# Nanobody substitutions at the surface of SdhE

A tryptophan, lying on a helix just ahead of a short loop, is the most distinctive residue of this site on the FAD assembly factor SdhE from Alcanivoracaceae. Variants of a nanobody against it were each compared with the parent sequence, the best design up to that point. Every structure and every effect on binding was computed, and none was measured.

Target sequence: MSLADLKRRYRWQCRRGASEVEVVLYGYLDHHFEQDSEANRALFPKLLECADVDMLEWFTARSEPQDLELRAYVRHILGLVSTPS

Starting nanobody: QVQLQESGGGLVQPGGSLRLSCAASGDFSSINLIGWYRQAPGHQRELVAVKLGRYSIYYTESVKGRFTISRDNARKMVYLQMNSLKPEDTAVYYCNALRLIISAERFGASNYWGQGTQVTVSS

In silico complex, binder last:
């Protein structure tokens, strides 16, 4: 499966119950996912399995994942998508 | 420290337009996420539009295609252009800004709110 095909499938899965979560997920997927490392891209489906309420807290910096690999990934994503031009 | 003040609310007929402005004072350049929320009487505050960084913009479904959020860093302004207004858009509209602190040593946020501006859409 090409990265473009995978990205389209994941984009469908980025529809969530919280708009603040969606803006981060779409921002990363649309603008940073393809250029990211293979190891980081492999974490995206794991992130998508997380609860909306947890991701909302993480993406607004109210808490962090307990899983250290996801914690690093969330910080990485936020660093990429939150940088003003 | 950032302070936010909204303006541009008012009374408008259905189908009309308004442009809300949010003037920021202080260190606006450090703000990562800007947003507009609204609260109608008897309802919880809800997200209307949010802009994260340079590219990521989201609108709640009921306003998509009608509202546009924008940011002017030089003027320290956040805007909400509201077109094709409907009675169900009647609410107090709040400007919101979030500064994210993401480093090896710190992970946190500072959250800033304006006082709100009333938008009333009625015939």
């Amino acid at each position: 499966m090409s990265l473009a095909d995978l990205k389209r499938r994941y984009r469908w899965q980025c529809r969530r119950g919280a708009s603040e979560v969606e803006v981060v997920l779409y921002g990363y997927l649309d603008h940073h996912f393809e250029q990211d490392s293979e190891a980081n891209r492999a974490l995206f489906p794991k992130l998508l399995e997380c609860a909306d309420v947890d991701m909302l807290e993480w993406f607004t910096a109210r808490s962090e994942p307990q899983d250290l690999e996801l914690r690093a990934y969330v910080r990485h994503i936020l660093g990429l998508v939150s940088t003003p031009s | 420290q950032v302070q936010l003040q909204e303006s541009g609310g008012g009374l408008v007929q259905p189908g009309g337009s308004l442009r809300l402005s949010c003037a920021a004072s202080g260190d606006f350049s450090s703000i990562n996420l800007i947003g507009w929320y609204r609260q109608a009487p008897g309802h919880q505050r809800e997200l209307v539009a949010v802009k994260l960084g340079r590219y990521s913009i989201y609108y709640t479904e009921s306003v998509k295609g009608r509202f546009t959020i924008s940011r002017d860093n030089a003027r320290k302004m956040v805007y909400l252009q509201m077109n094709s207004l409907k009675p169900e858009d009647t609410a107090v509209y709040y400007c919101n800004a979030l500064r994210l602190i993401i480093s090896a040593e710190r992970f946190g946020a500072s959250n800033y709110w304006g006082q709100g501006t009333q938008v009333t859409v009625s015939s």

Numbering is sequential along each chain. Initially, the nanobody's framework and CDR2 covered the target helix bearing Ser19, Glu20 and Val23, CDR1 reached target Ser82, and CDR3 lay across target Thr60, Ala61, Arg75 and Leu78.

(1) Y55E and F107I replaced a CDR2 tyrosine resting on target His31 and a CDR3 phenylalanine against target Ala61, Glu64, Arg75 and Leu78. The variant ranked lower and was set aside. Glu55 still met His31, but Ile107 lost Arg75 and Leu78, suggesting that it was too short to span the ring's site.

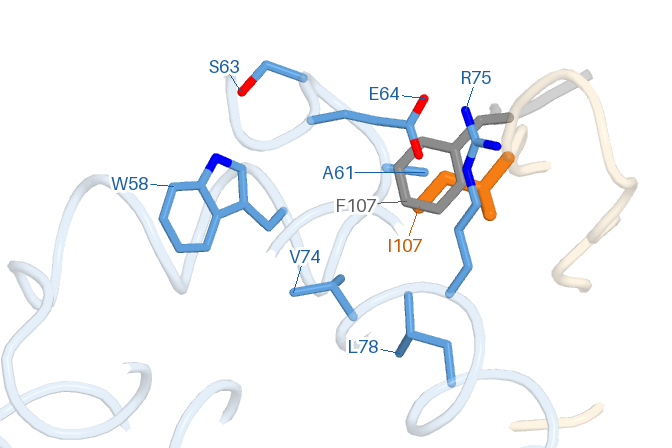
F107I near target Ala61, Glu64, Arg75 and Leu78, with the old side chain gray, the new one orange and target residues blue. Dashes in these pictures mark polar contacts in a single prediction; only those that persist from model to model count as bonds in the text.

(2) L100Y was paired with F107Y in CDR3, where Leu100 had packed only against target Thr60. Predicted affinity increased greatly, and this variant became the parent sequence. Tyr100 hydrogen-bonded to the backbone of target Phe59 and packed against Ala61, Leu78 and Ser82. Tyr107 kept the phenylalanine's contacts, added target Trp58 and Ser63, and bonded to the Trp58 backbone. Both tyrosines probably suited a surface offering nonpolar packing beside accessible backbone, although their contributions were not separated.

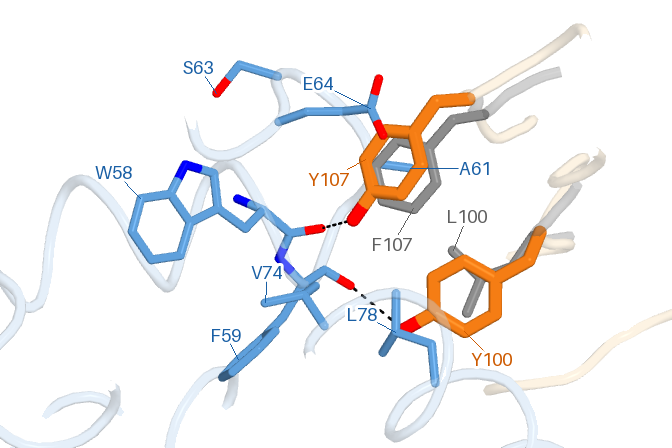
L100Y and F107Y among target Trp58, Phe59, Ala61 and Leu78.

(3) R54Y and I57L altered CDR2, where Arg54 touched target Ser85 and shared a backbone hydrogen bond with Thr83, while Ile57 grazed target Val23. The calculation strongly disfavored the pair, and the parent stood. Tyr54 only brushed Ser85 and Leu57 remained marginal, so loosening at the target's C-terminal tail may have contributed.

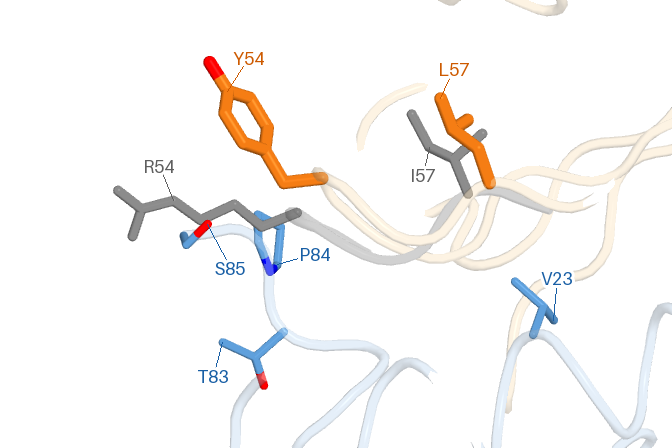
R54Y and I57L with target Val23, Thr83 and Ser85.

(4) N32L removed a CDR1 asparagine bonded to the backbone of target Ser82, and I57P again replaced the isoleucine near target Val23. The modelled interaction became much weaker, and neither was kept. Leu32 packed against Ser82 but could not supply the bond. Proline may also have distorted CDR2, since binder Ser56 lost its bond to the Val23 backbone.

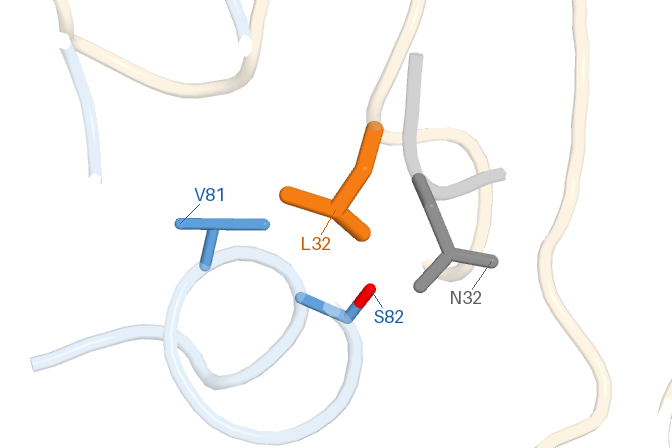
N32L beside target Val81 and Ser82.

(5) S103F and Y107W changed a serine whose backbone bonded to target Arg75 and the tyrosine bonded to target Trp58. Predicted affinity decreased, leaving the parent in place. Phe103 scarcely reached Arg75. Trp107 bonded to the backbone of target Ser63 and gained Pro65 and Val74, but gave up Trp58 and Leu78, apparently a poor exchange.

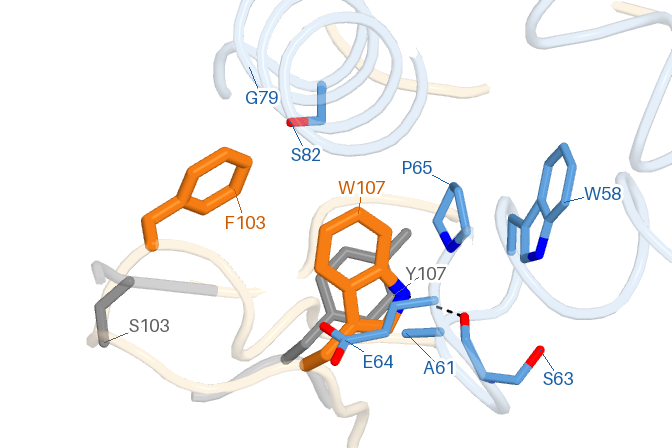
S103F and Y107W around target Trp58, Ser63, Glu64 and Pro65.

(6) I102T and G108F replaced an isoleucine packed against target Arg75 and a glycine lightly touching target Ala61. This variant ranked far lower and was dropped. No reliable binding arrangement emerged, so contacts could not explain the result. Lost nonpolar surface or lost loop flexibility may have mattered.

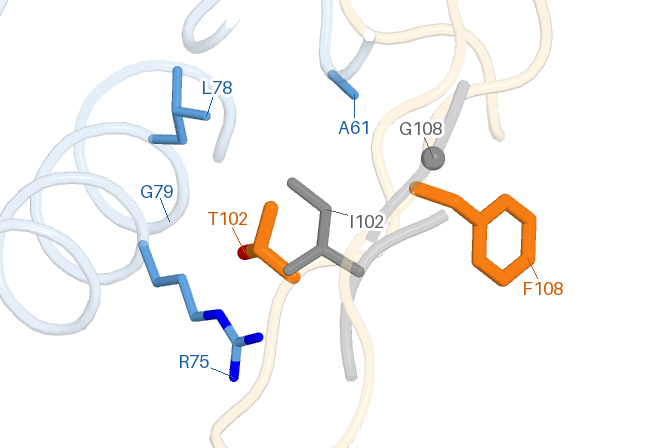
I102T and G108F near target Ala61, Arg75 and Leu78.

(7) L52P and Y55N affected the leucine nestled among target Val23, Val24, Val81 and Ser82, and the tyrosine on target His31. They were predicted to weaken binding sharply and were discarded. The nanobody could not be placed with confidence. Proline plausibly filled the valine cluster poorly and constrained the CDR2 backbone.

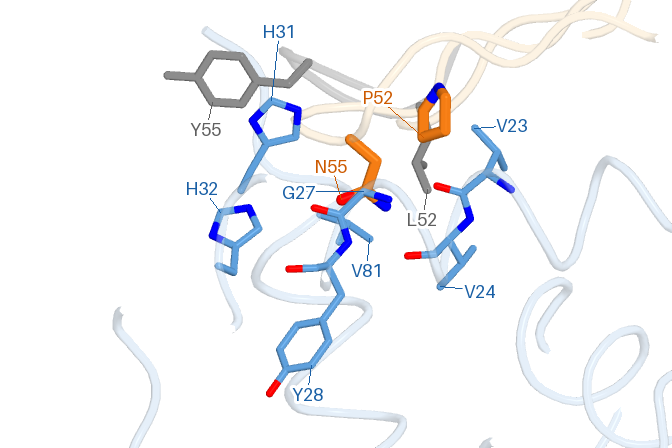
L52P and Y55N, overlaid on the parent's pose, near target Val23, Val24, His31 and Val81.

(8) Y107L replaced the tyrosine at target Trp58, while A109V enlarged a residue skimming target Thr60 and Ala61. The calculation disfavored the variant, so the parent remained. Val109 packed against Ala61, but Leu107 lost Trp58, Ser63 and Arg75, probably for want of tyrosine's reach and hydroxyl.

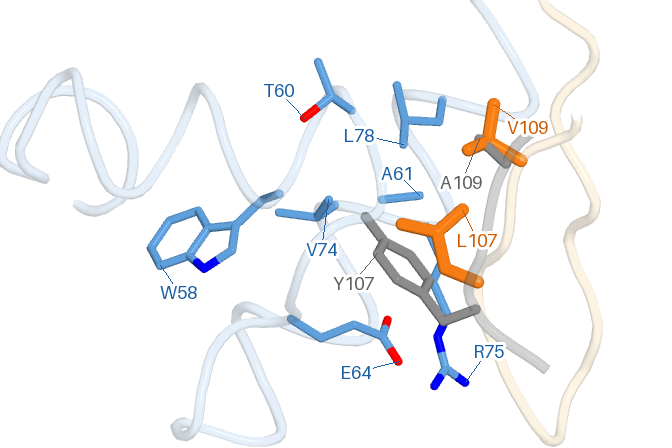
Y107L and A109V with target Trp58, Thr60, Ala61 and Leu78.

(9) Y58G removed a CDR2 tyrosine that lay on target Ser19, Glu22 and Val23 and bonded to Glu22, while S103E replaced the serine at target Arg75. The variant ranked higher and became the parent sequence. Gly58 hardly met Val23, binder Val50 gained target Ser19, and Glu103 retained the backbone bond. These contacts did not readily explain the gain, though an acid near Arg75 may have helped electrostatically.

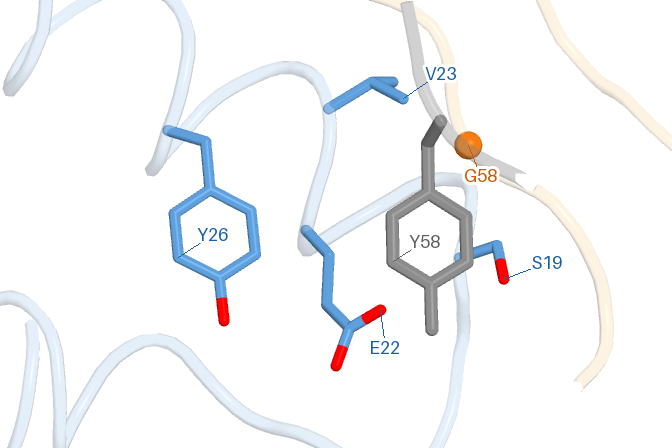
Y58G beside target Ser19, Glu22, Val23 and Tyr26.

(10) R54K and G58R changed residues then in only faint contact, the first with target Thr83 and Ser85, the second with target Val23. The modelled interaction grew stronger, and both were carried forward. Lys54 packed against Ser85. Arg58 lay along target Val23 and Tyr26 and formed a salt bridge with Glu22, which may have outweighed repulsion from nearby target Arg11.

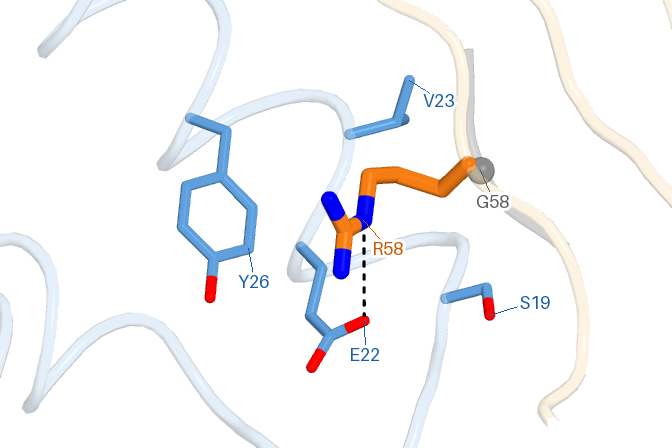
G58R facing target Glu22, Val23 and Tyr26.

(11) G53D altered a glycine lying loosely beside target Val81, Ser82 and Thr83, and I57L was tried again next to target Val23. Predicted affinity fell, and the parent was retained. Asp53 found no stable partner, while binder Leu52 lost Ser82 and Lys54 lost Ser85, suggesting that the added side chain displaced the loop.

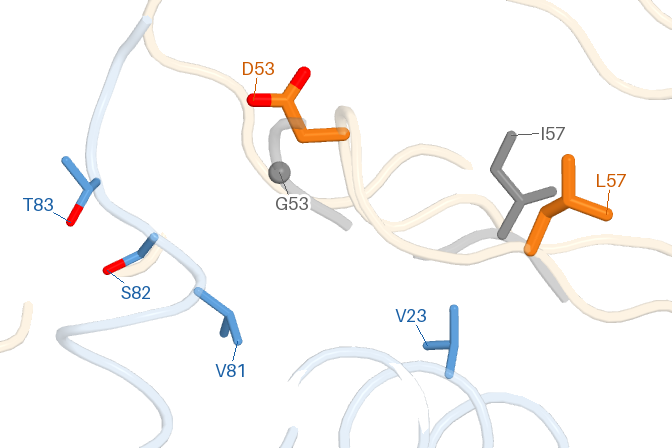
G53D and I57L with target Val23, Val81, Ser82 and Thr83.

(12) N32I and Y107D replaced the residues bonded to the backbones of target Ser82 and Trp58, respectively. The variant ranked much lower and was not adopted. Its position on the target was uncertain. Isoleucine lacks asparagine's amide, and aspartate would have put a short, negative side chain near target Glu64.

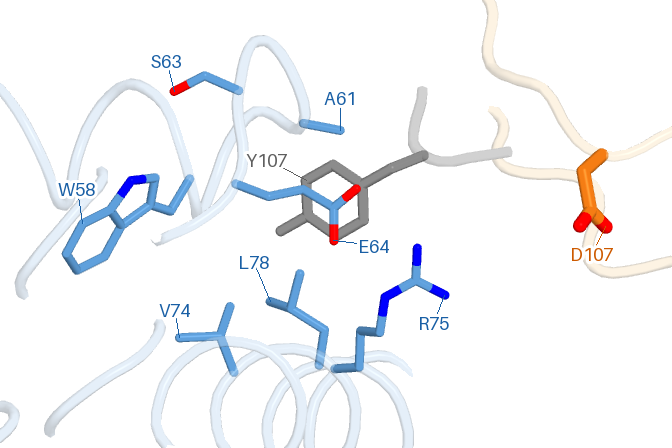
Y107D, overlaid on the parent's pose, near target Trp58, Glu64 and Arg75.

(13) L52F enlarged the leucine in the target's valine cluster, and Y107E replaced the tyrosine between target Trp58 and Leu78. Binding was predicted to weaken greatly, so the parent stayed. No dependable complex was obtained. Crowding among the valines and loss of aromatic packing were both possible causes.

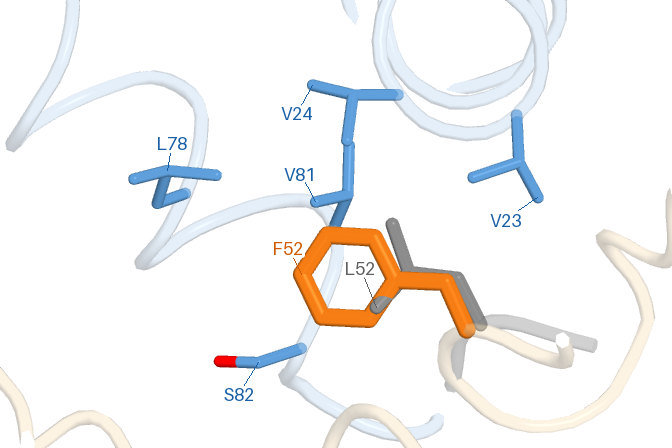
L52F among target Val23, Val24, Val81 and Ser82.

(14) Y59I changed a binder tyrosine at the fringe of target Ser19, and Y107R put a positive charge in place of the ring at target Trp58. The calculation heavily disfavored this variant, which was abandoned. Again no convincing placement was found. With the acidic variants, this suggested that position 107 suited neither charge, although each had a companion substitution.

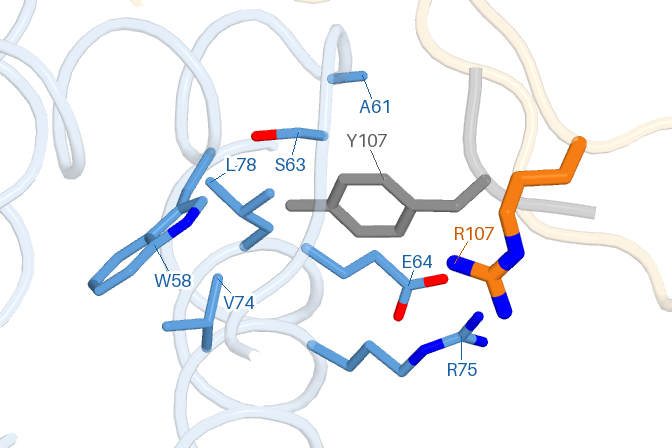
Y107R, overlaid on the parent's pose, near target Trp58, Glu64 and Arg75.

(15) L33W enlarged a CDR1 leucine grazing target Val23, while Y100H shortened the residue spanning target Phe59, Ala61, Leu78 and Ser82. Predicted affinity dropped steeply, and both were rejected. Trp33 packed against target Glu20 and Val23. His100 kept the Phe59 backbone bond and added one to Ser82, yet lost packing on Phe59 and Ala61. Hydrogen bonding alone therefore seemed insufficient, unless the bulky tryptophan was responsible.

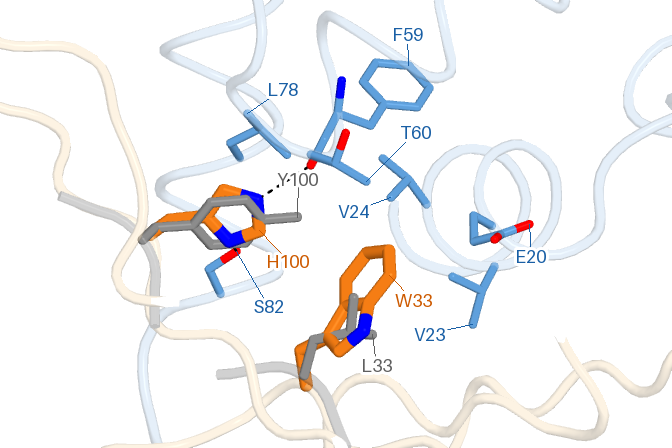
L33W and Y100H with target Glu20, Val23, Phe59 and Ser82.

(16) Y100L restored leucine in place of the tyrosine at target Phe59, and E103G removed the glutamate side chain near target Arg75. The modelled interaction weakened markedly, and the parent was kept. Gly103 preserved the backbone bond, but Leu100 reached only target Thr60, making the missing tyrosine the likelier cause.

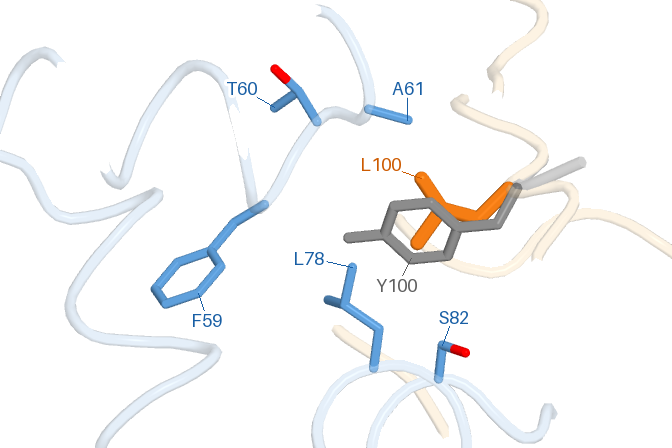
Y100L beside target Phe59, Thr60, Ala61 and Leu78.

(17) G53K replaced the glycine near target Val81 to Thr83, and E103R reversed the charge beside target Arg75. The pair ranked far lower and went no further. Lys53 bonded to the backbone of target Ser82, but binder Leu52 lost Val24 and Ser82, again suggesting a displaced loop. Arg103 kept its backbone bond but may have repelled Arg75.

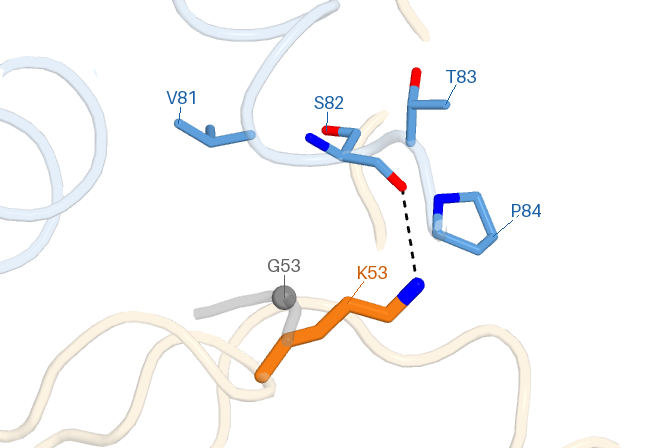
G53K next to target Val81, Ser82 and Thr83.

(18) R58H replaced the arginine paired with target Glu22, and Y100L again removed the tyrosine at target Phe59. Predicted affinity decreased substantially, and the parent was unchanged. His58 hydrogen-bonded to target Ser19 and Glu22 without a salt bridge, and Leu100 again touched only Thr60. The shared leucine probably explained much of the loss here and in variant 16.

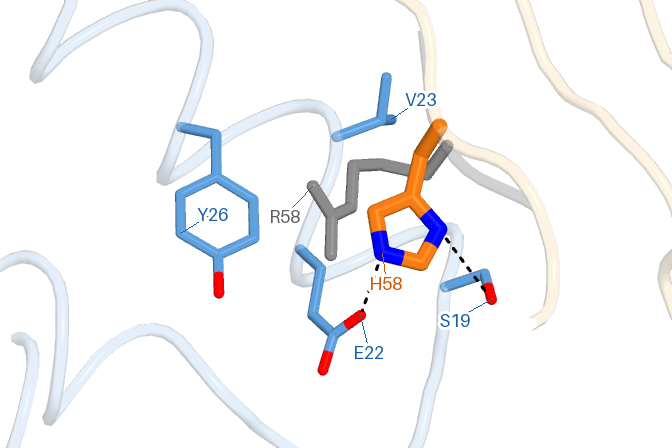
R58H near target Ser19, Glu22, Val23 and Tyr26.

The best design overall was variant 10, carrying R54K, Y58R, L100Y, S103E and F107Y relative to the start. It ranked far higher than the starting nanobody, with a confidently predicted interface.

Final nanobody: QVQLQESGGGLVQPGGSLRLSCAASGDFSSINLIGWYRQAPGHQRELVAVKLGKYSIRYTESVKGRFTISRDNARKMVYLQMNSLKPEDTAVYYCNALRYIIEAERYGASNYWGQGTQVTVSS

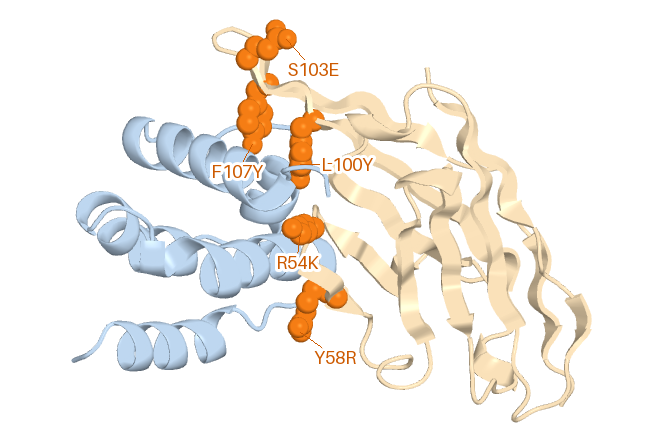
The final complex, with the target pale blue, the binder pale orange and side chains differing from the start as orange spheres.

For this target, the predictions favored tyrosines at binder positions 100 and 107, packing around target Ala61 and Leu78 while bonding to the backbones of Phe59 and Trp58. In CDR2, they favored Leu52 among the target's valines, glycine at 53, and arginine at 58 facing target Glu22. The preferred design also retained binder Asn32 against the target's Ser82 backbone, framework Tyr37 at target Glu20, and Ile102 and Glu103 beside target Arg75. Because substitutions were always paired, these individual preferences remained inferences. The calculations argued against aliphatic, charged or larger residues at 107, smaller ones at 100, proline in CDR2, and charged side chains at 53.